# Fitting a minibinder to a UPF0235 protein

The starting design is a 64-residue minibinder that rests two helices against UPF0235 protein EA379_00945, from Planctomycetota.

Target: MTTIIEPQPDGAILLRVKAVPGARRDAIAGPLGDRLKVRVSAPPEGGRANAAICAMVAAALGVRQRDVEVVSGRSAPEKSLRVRGAPADAAARLGV

Starting design: NMSIEDLQDAIVELMFEIYRKANGVTEEQVSDEIKFKAQAKFYRFLNKLSKKELEYLYEILKNQ

Co-folded model of the target and the binder:
Amino acid sequence: MTTIIEPQPDGAILLRVKAVPGARRDAIAGPLGDRLKVRVSAPPEGGRANAAICAMVAAALGVRQRDVEVVSGRSAPEKSLRVRGAPADAAARLGV
Amino acid sequence: NMSIEDLQDAIVELMFEIYRKANGVTEEQVSDEIKFKAQAKFYRFLNKLSKKELEYLYEILKNQ
Repeated sequence: MTTIIEPQPDGAILLRVKAVPGARRDAIAGPLGDRLKVRVSAPPEGGRANAAICAMVAAALGVRQRDVEVVSGRSAPEKSLRVRGAPADAAARLGV
Repeated sequence: NMSIEDLQDAIVELMFEIYRKANGVTEEQVSDEIKFKAQAKFYRFLNKLSKKELEYLYEILKNQ
């Protein structure tokens, strides 16, 4: 079972990510096992890395940032995001 | 031939493995918040190194 993108009962998707903090630049870096590797330059403190990750995913999927939220792993490099309104080609857009 | 980013990722994993061995802890016993903040500091340090320096550091750490 592929777990990077998982459909949810309410029509949203669950997106499993691995955050790389302190990177030189922001990038969606492709699959790493059962997670999508996401590089962020924003620091982890004050929720800034999480906000940057949500913004990057929203931009890649063409949804609003408020449609992407961290639902687990707020303080961990391994995070899960809930995405509302993701397009049918979400996997292709994320490189998975 | 590893990219700079691949080298950095591998080095950070090895640094955490060394940390865990030195402190007698498993991966699960390291706080997620400490790990995430420490990773940020490790990457910022490694960003200052050339590819050749990263390759050398990786070889040293890999063989420990």

Helix 1 presents acidic side chains to a basic patch that includes target K37 and R39. Helix 2 lies across loops carrying target prolines P21, P44 and P77.

All structures and outcomes here are computed, with each verdict coming from a modelled interface rather than an experiment. Each trial starts from the baseline, the best design so far, and its substitutions carry forward only if it improves on that design. Substitutions always refer to the binder.

## Helix 2 and the target loops

Binder K37 touches target P44 and E45, while binder N47 hydrogen-bonds to the backbone of target G22 and rests against R24. Does K37→E/N47→Q improve affinity?

Prediction: No, affinity drops. The variant cannot be placed reliably on the target, so its contacts offer no explanation.

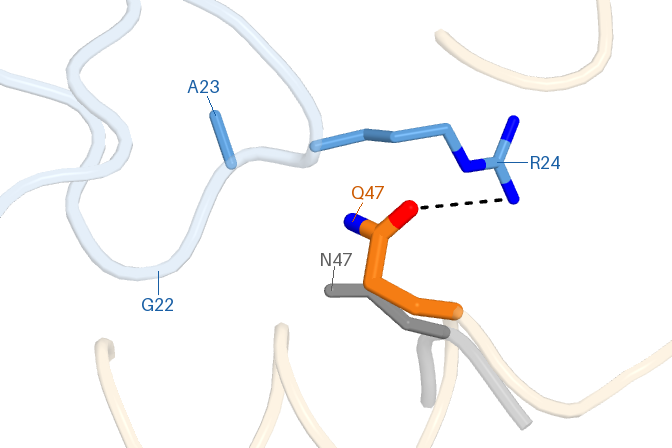
N47→Q near target G22, A23 and R24, with the old side chain gray, the new one orange and target residues blue. Here and below, any dashes link polar atoms that lie close in one sampled model; the text counts only contacts that most of the models share.

How does N47→S alone, replacing that same partner of target G22, alter recognition?

Prediction: Recognition worsens. The pose is again uncertain. Asparagine may have a reach suited to the target backbone, with serine too short and glutamine too long.

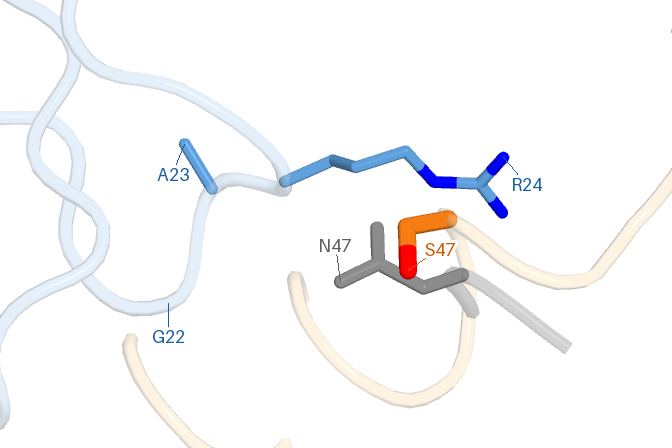
N47→S beside target G22, A23 and R24.

Binder N1, in a loop, has no stable target contact, while A40 sits on target P21 and P44. Would one anticipate weaker binding from N1→S/A40→Y?

Prediction: No, better binding is anticipated, and both substitutions join the baseline. S1 also lacks a steady partner, whereas Y40 keeps alanine's contacts and adds target G22 and P43. Aromatic rings pack well against prolines, a plausible reason for the gain, though the substitutions are not tested separately.

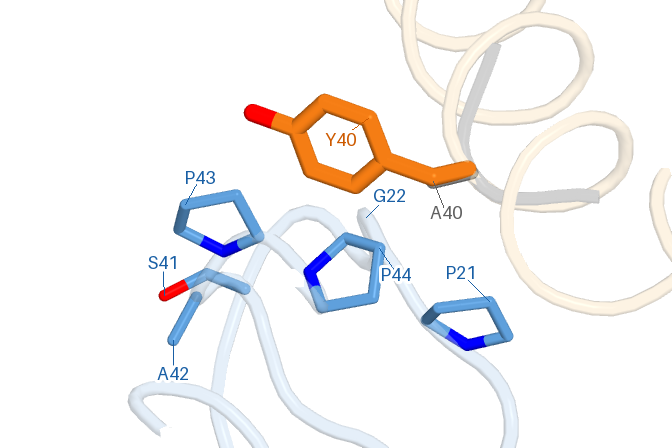
A40→Y among target P21, G22, P43 and P44.

Binder F36 contacts target A19, P21, P44, S75, A76, P77 and K79. Would the F36→M variant bind less well than the baseline?

Prediction: No, it would bind better, and M36 stays. Its contacts narrow to target P21, P44 and P77. That alone does not explain the gain, but flexible methionine may settle among the prolines more easily than a rigid ring.

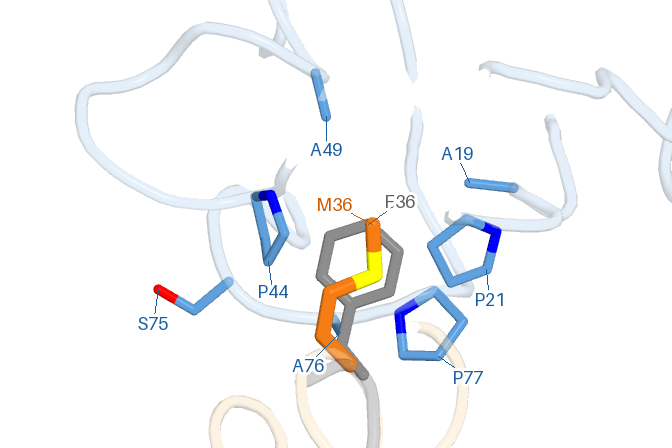
F36→M amid target P21, P44 and P77.

Binder K35 leans on target P77 and forms a salt bridge with E78, while binder Q39 touches target P21. If I introduce K35→R/Q39→L, does binding go down?

Prediction: No, it goes up, and both carry forward. R35 keeps lysine's partners, and L39 reaches target P77 as well as P21. Leucine may suit these nonpolar rings, or arginine may pair better with the glutamate, or both.

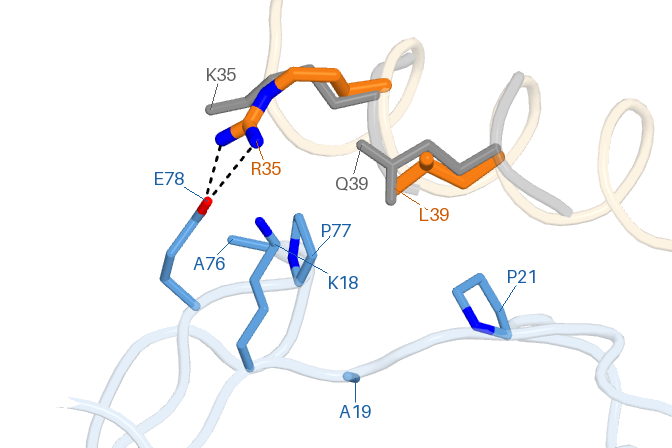
K35→R/Q39→L near target P21, P77 and E78.

Binder R35 now pairs with target E78, and binder Y40 covers target P21, G22, P43 and P44. What does R35→H/Y40→S do to binding?

Prediction: Decline. H35 still touches target P77 but loses the salt bridge, and S40 reaches only target P21 and P44. Either shorter side chain could be responsible.

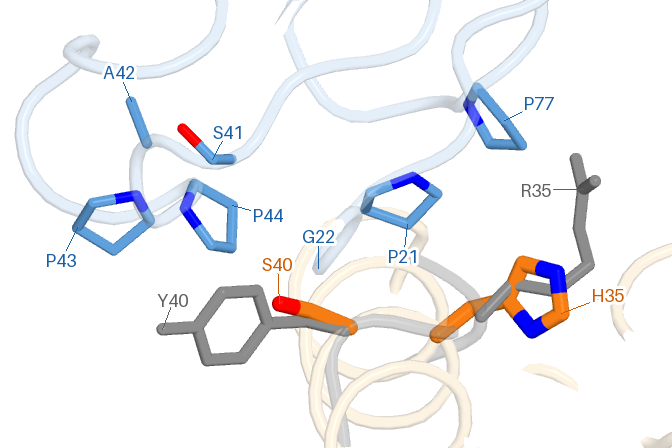
R35→H/Y40→S with target P21, P43, P44 and P77.

## The basic patch and the proline surface

On helix 1, D9 forms salt bridges with K37 and R39 in the target's strands. Does D9→E improve affinity?

Prediction: No, affinity drops. E9 keeps the same salt bridges, so the contacts leave the loss unexplained. Perhaps the longer side chain holds its charge in a less comfortable position.

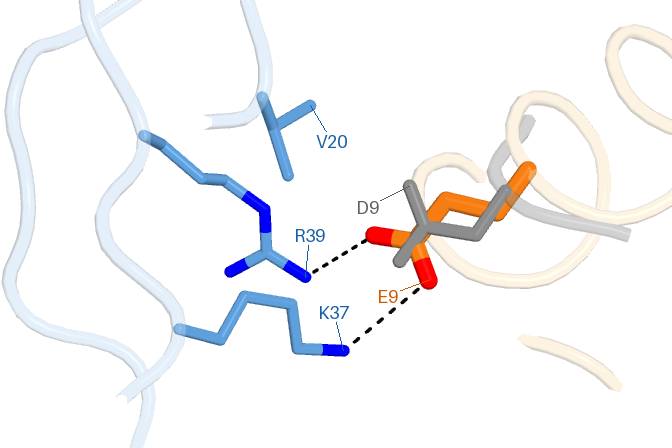
D9→E facing target V20, K37 and R39.

Binder L39 lies against target P21 and P77, beside binder Y40 on the prolines. How does L39→E/Y40→W alter recognition?

Prediction: Recognition worsens sharply. E39 gains a salt bridge to target K18 but loses P77, while W40 retains tyrosine's partners. A charge beside nonpolar rings may be costly, or tryptophan may be too bulky.

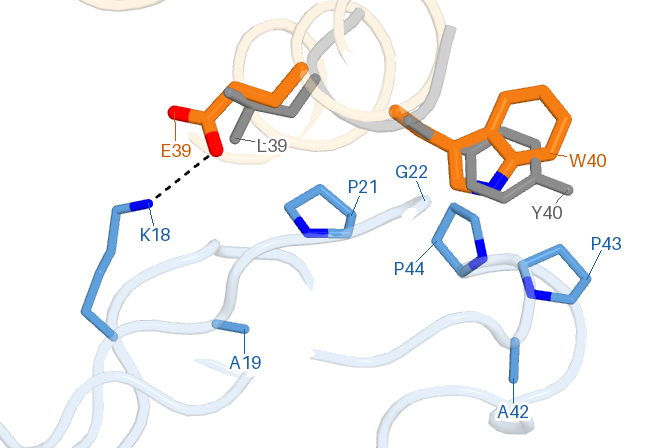
L39→E/Y40→W near target K18, P21, P43 and P44.

Binder R35 engages target P77 and E78, while binder K37 only grazes target E45. Would one anticipate weaker binding from R35→N/K37→E?

Prediction: Yes, weaker binding is anticipated. N35 gives up arginine's contacts and just brushes target S75. E37 meets target P44 but sits near the negative E45. The lost salt bridge and the repulsion could each outweigh contacts gained elsewhere.

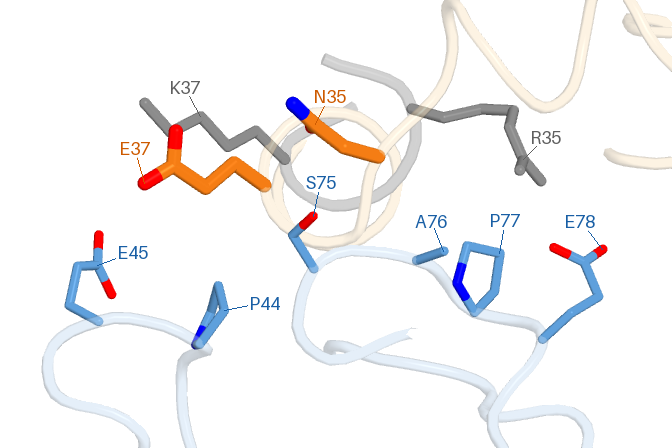
R35→N/K37→E with target P44, E45, S75 and E78.

Binder Q8, on helix 1, skims target R24, and binder Y40 spans target P21, G22, P43 and P44. Would Q8→V/Y40→M bind less well than the baseline?

Prediction: Yes, far less well. V8 finds no lasting contact, and M40 misses target P43. Binder M36 also loses target P44, and binder R44 loses target G22. Tyrosine may help seat its neighbours, although valine could share the blame.

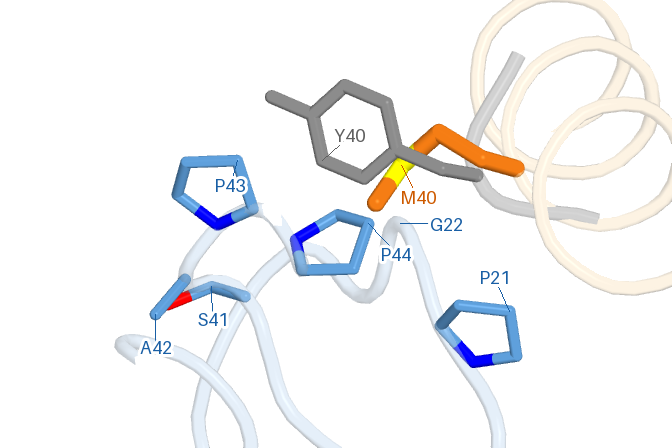
Y40→M beside target P21, G22, P43 and P44.

Binder R35 and Y40 hold target E78 and the proline surface, respectively. If I restore the starting residues with R35→K/Y40→A, does binding go down?

Prediction: Yes, it drops. K35 preserves the contacts with target P77 and E78, but A40 loses target G22 and P43. This fits a need for broad coverage at position 40, without isolating it.

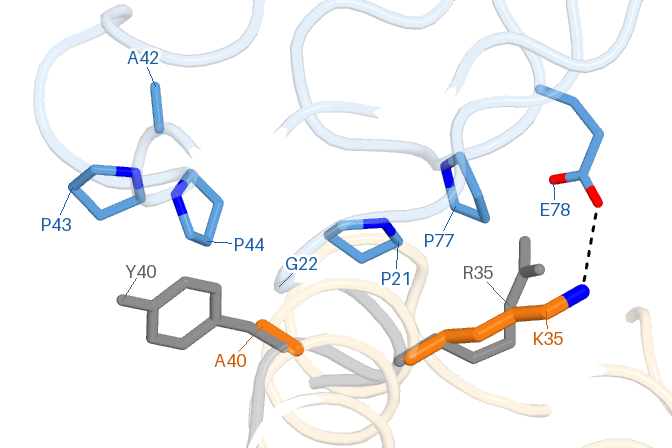
R35→K/Y40→A near target G22, P43, P77 and E78.

## The basic patch and the glycine loop

On helix 1, E5 rests on target R39, while on helix 2, N47 hydrogen-bonds to target G22. What verdict describes the effect of E5→K/N47→E on binding?

Prediction: Decline. The drop is large. K5 puts a positive charge beside target R39, and E47 makes only glancing contact with target G22, A23 and R24. Charge repulsion and the missing hydrogen bond are both likely costs.

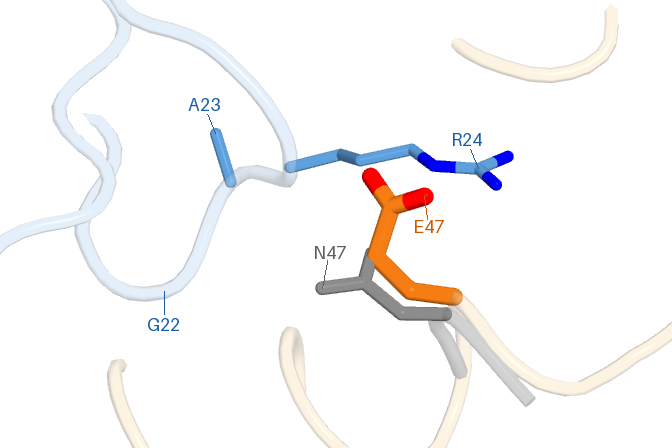
N47→E alongside target G22, A23 and R24.

Binder D9 pairs its negative charge with target K37 and R39. Does D9→Q improve affinity?

Prediction: No, affinity falls steeply. No dependable pose emerges, but neutral glutamine cannot form salt bridges. Since the similarly sized glutamate costs less, charge appears to matter greatly here.

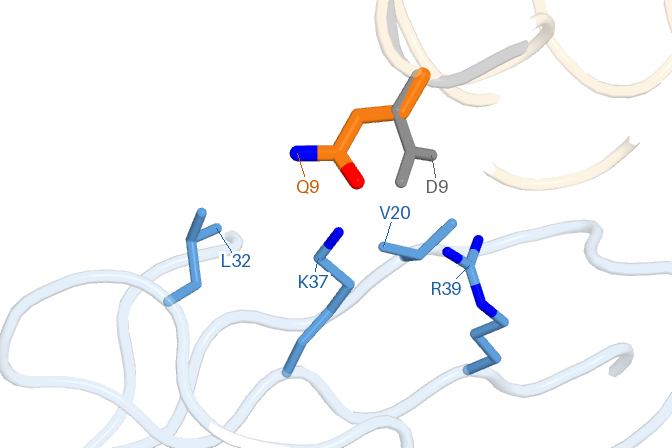
D9→Q laid onto the earlier design's pose, near target K37 and R39.

How does D9→I/N47→L, replacing the binder's polar links to the basic patch and to target G22, alter recognition?

Prediction: Recognition becomes much worse. The binder's placement is uncertain. Neither hydrocarbon side chain can make the original salt bridges or hydrogen bond, which may loosen both helices.

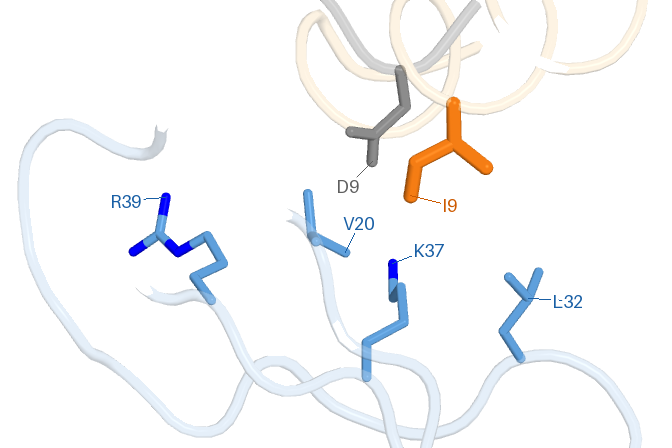
D9→I near target V20, L32, K37 and R39.

Would one anticipate weaker binding from D9→A, which puts a methyl side chain in place of the partner of target K37 and R39?

Prediction: Yes, much weaker binding is anticipated. There is no trustworthy pose to inspect. With both small and larger neutral residues faring badly, lost charge is a likelier cause than crowding.

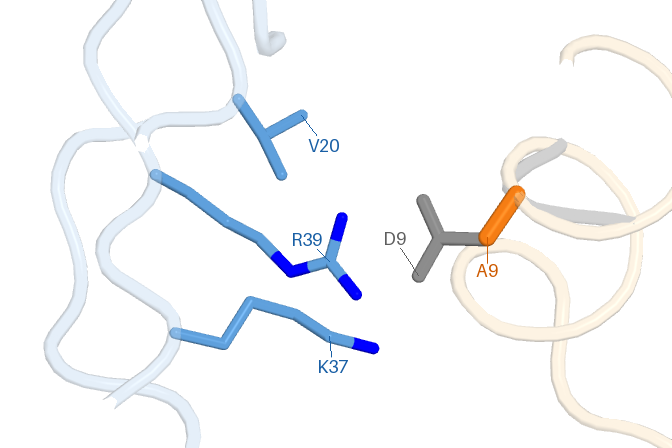
D9→A laid onto the earlier design's pose, with target V20, K37 and R39.

## Along helix 2

Binder M36 nestles among target P21, P44 and P77. Would M36→Q bind less well than the baseline?

Prediction: Yes, less well. Q36 adds target S75, A76 and a hydrogen bond to K79, but leaves P21. Binder D32 also ends up near the like-charged target E78. The site seems to prefer a flexible nonpolar side chain, even over a new hydrogen bond.

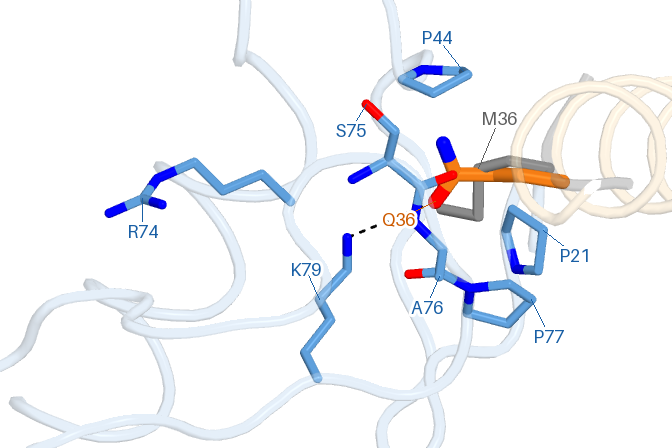
M36→Q among target P21, P44, P77 and K79.

Binder E33 lightly contacts target S75, and binder R35 holds target P77 and E78. If I introduce E33→Q/R35→H, does binding go down?

Prediction: Yes, it drops. Q33 has no consistent partner, and H35 merely skims target S75. New salt bridges on helix 1 apparently do not compensate. Losing the bridge to target E78 again accompanies a decline, though always alongside another substitution.

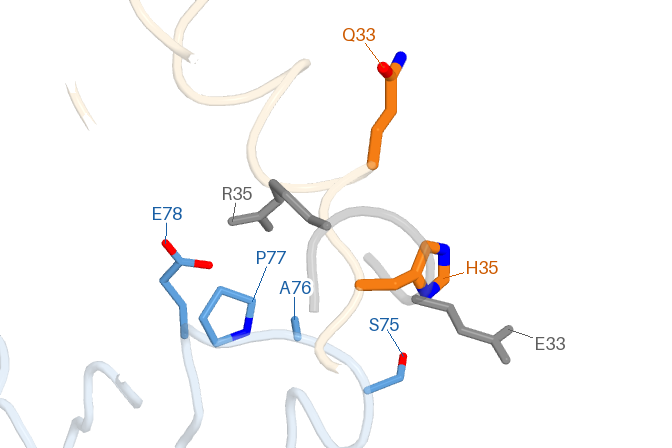
E33→Q/R35→H beside target S75, A76, P77 and E78.

Binder Q8 sits at the fringe of target R24, and binder Y43 lies on target V20 and G22. What does Q8→K/Y43→R do to binding?

Prediction: Improvement. Both substitutions enter the baseline. K8 still only grazes target R24, while R43 keeps target G22, loses V20 and approaches the positive R39. These local contacts do not explain the gain. A small shift in seating might, since binder D6 and E13 gain salt bridges to target R39 and K18, respectively, while binder L39 leaves target P77.

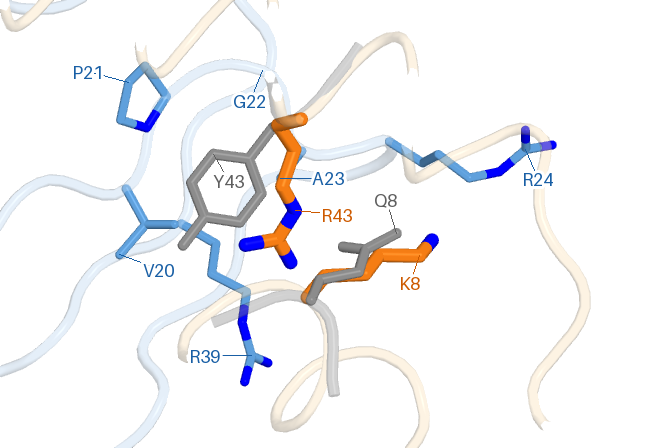
Q8→K/Y43→R near target V20, G22, R24 and R39.

Binder E5 still rests on target R39, and binder Y40 on target P21, G22, P43 and P44. Does E5→Q/Y40→I improve affinity?

Prediction: No, affinity drops sharply. The modelled arrangement is too uncertain to read. Removing an acid near the basic patch could hurt, as could trading a flat ring for a branched side chain.

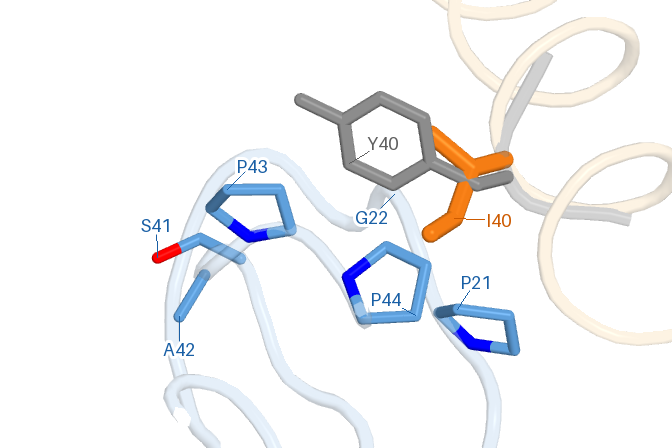
Y40→I laid onto the earlier design's pose, with target P21, G22, P43 and P44.

## The whole interface

The best design carries N1→S/Q8→K/K35→R/F36→M/Q39→L/A40→Y/Y43→R. It is predicted to bind far better than the starting design, with a confidently modelled interface.

Final design: SMSIEDLKDAIVELMFEIYRKANGVTEEQVSDEIRMKALYKFRRFLNKLSKKELEYLYEILKNQ

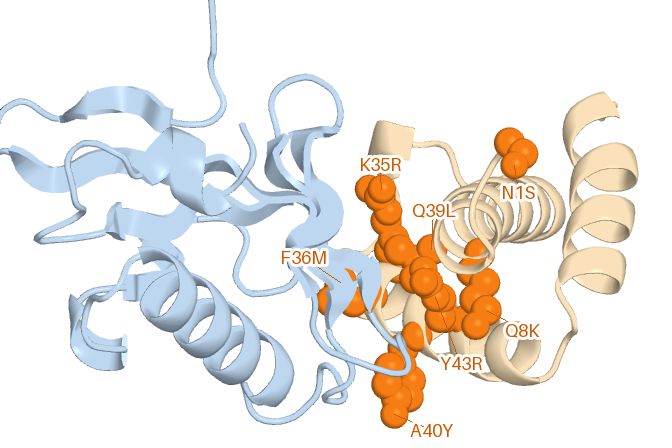
The final complex, with the target pale blue, the binder pale orange and side chains that differ from the start as orange spheres.

On helix 1, the predictions favor acids facing target K18, K37 and R39. Aspartate at binder position 9 has the clearest support, since even glutamate falls short. Binder D6 and E13 add salt bridges, and E5 lies against target R39.

On helix 2, they favor methionine at 36 among the target prolines and asparagine at 47 against the backbone of target G22, both supported by single substitutions. Paired trials point to tyrosine at 40 across the prolines, leucine at 39 on target P21, and a long positive side chain at 35 reaching target E78. Binder K8 and R43 are supported only as a pair.

The predictions argue against neutralising binder position 9, putting polar side chains at 36 or 39, shortening 35 out of salt-bridge range, or replacing Y40 or N47. Like charges near the target's also deserve caution, though binder R43 shows that one can be tolerated. Overall, the favored binder combines nonpolar cover for the prolines with a well-placed aspartate at the basic patch.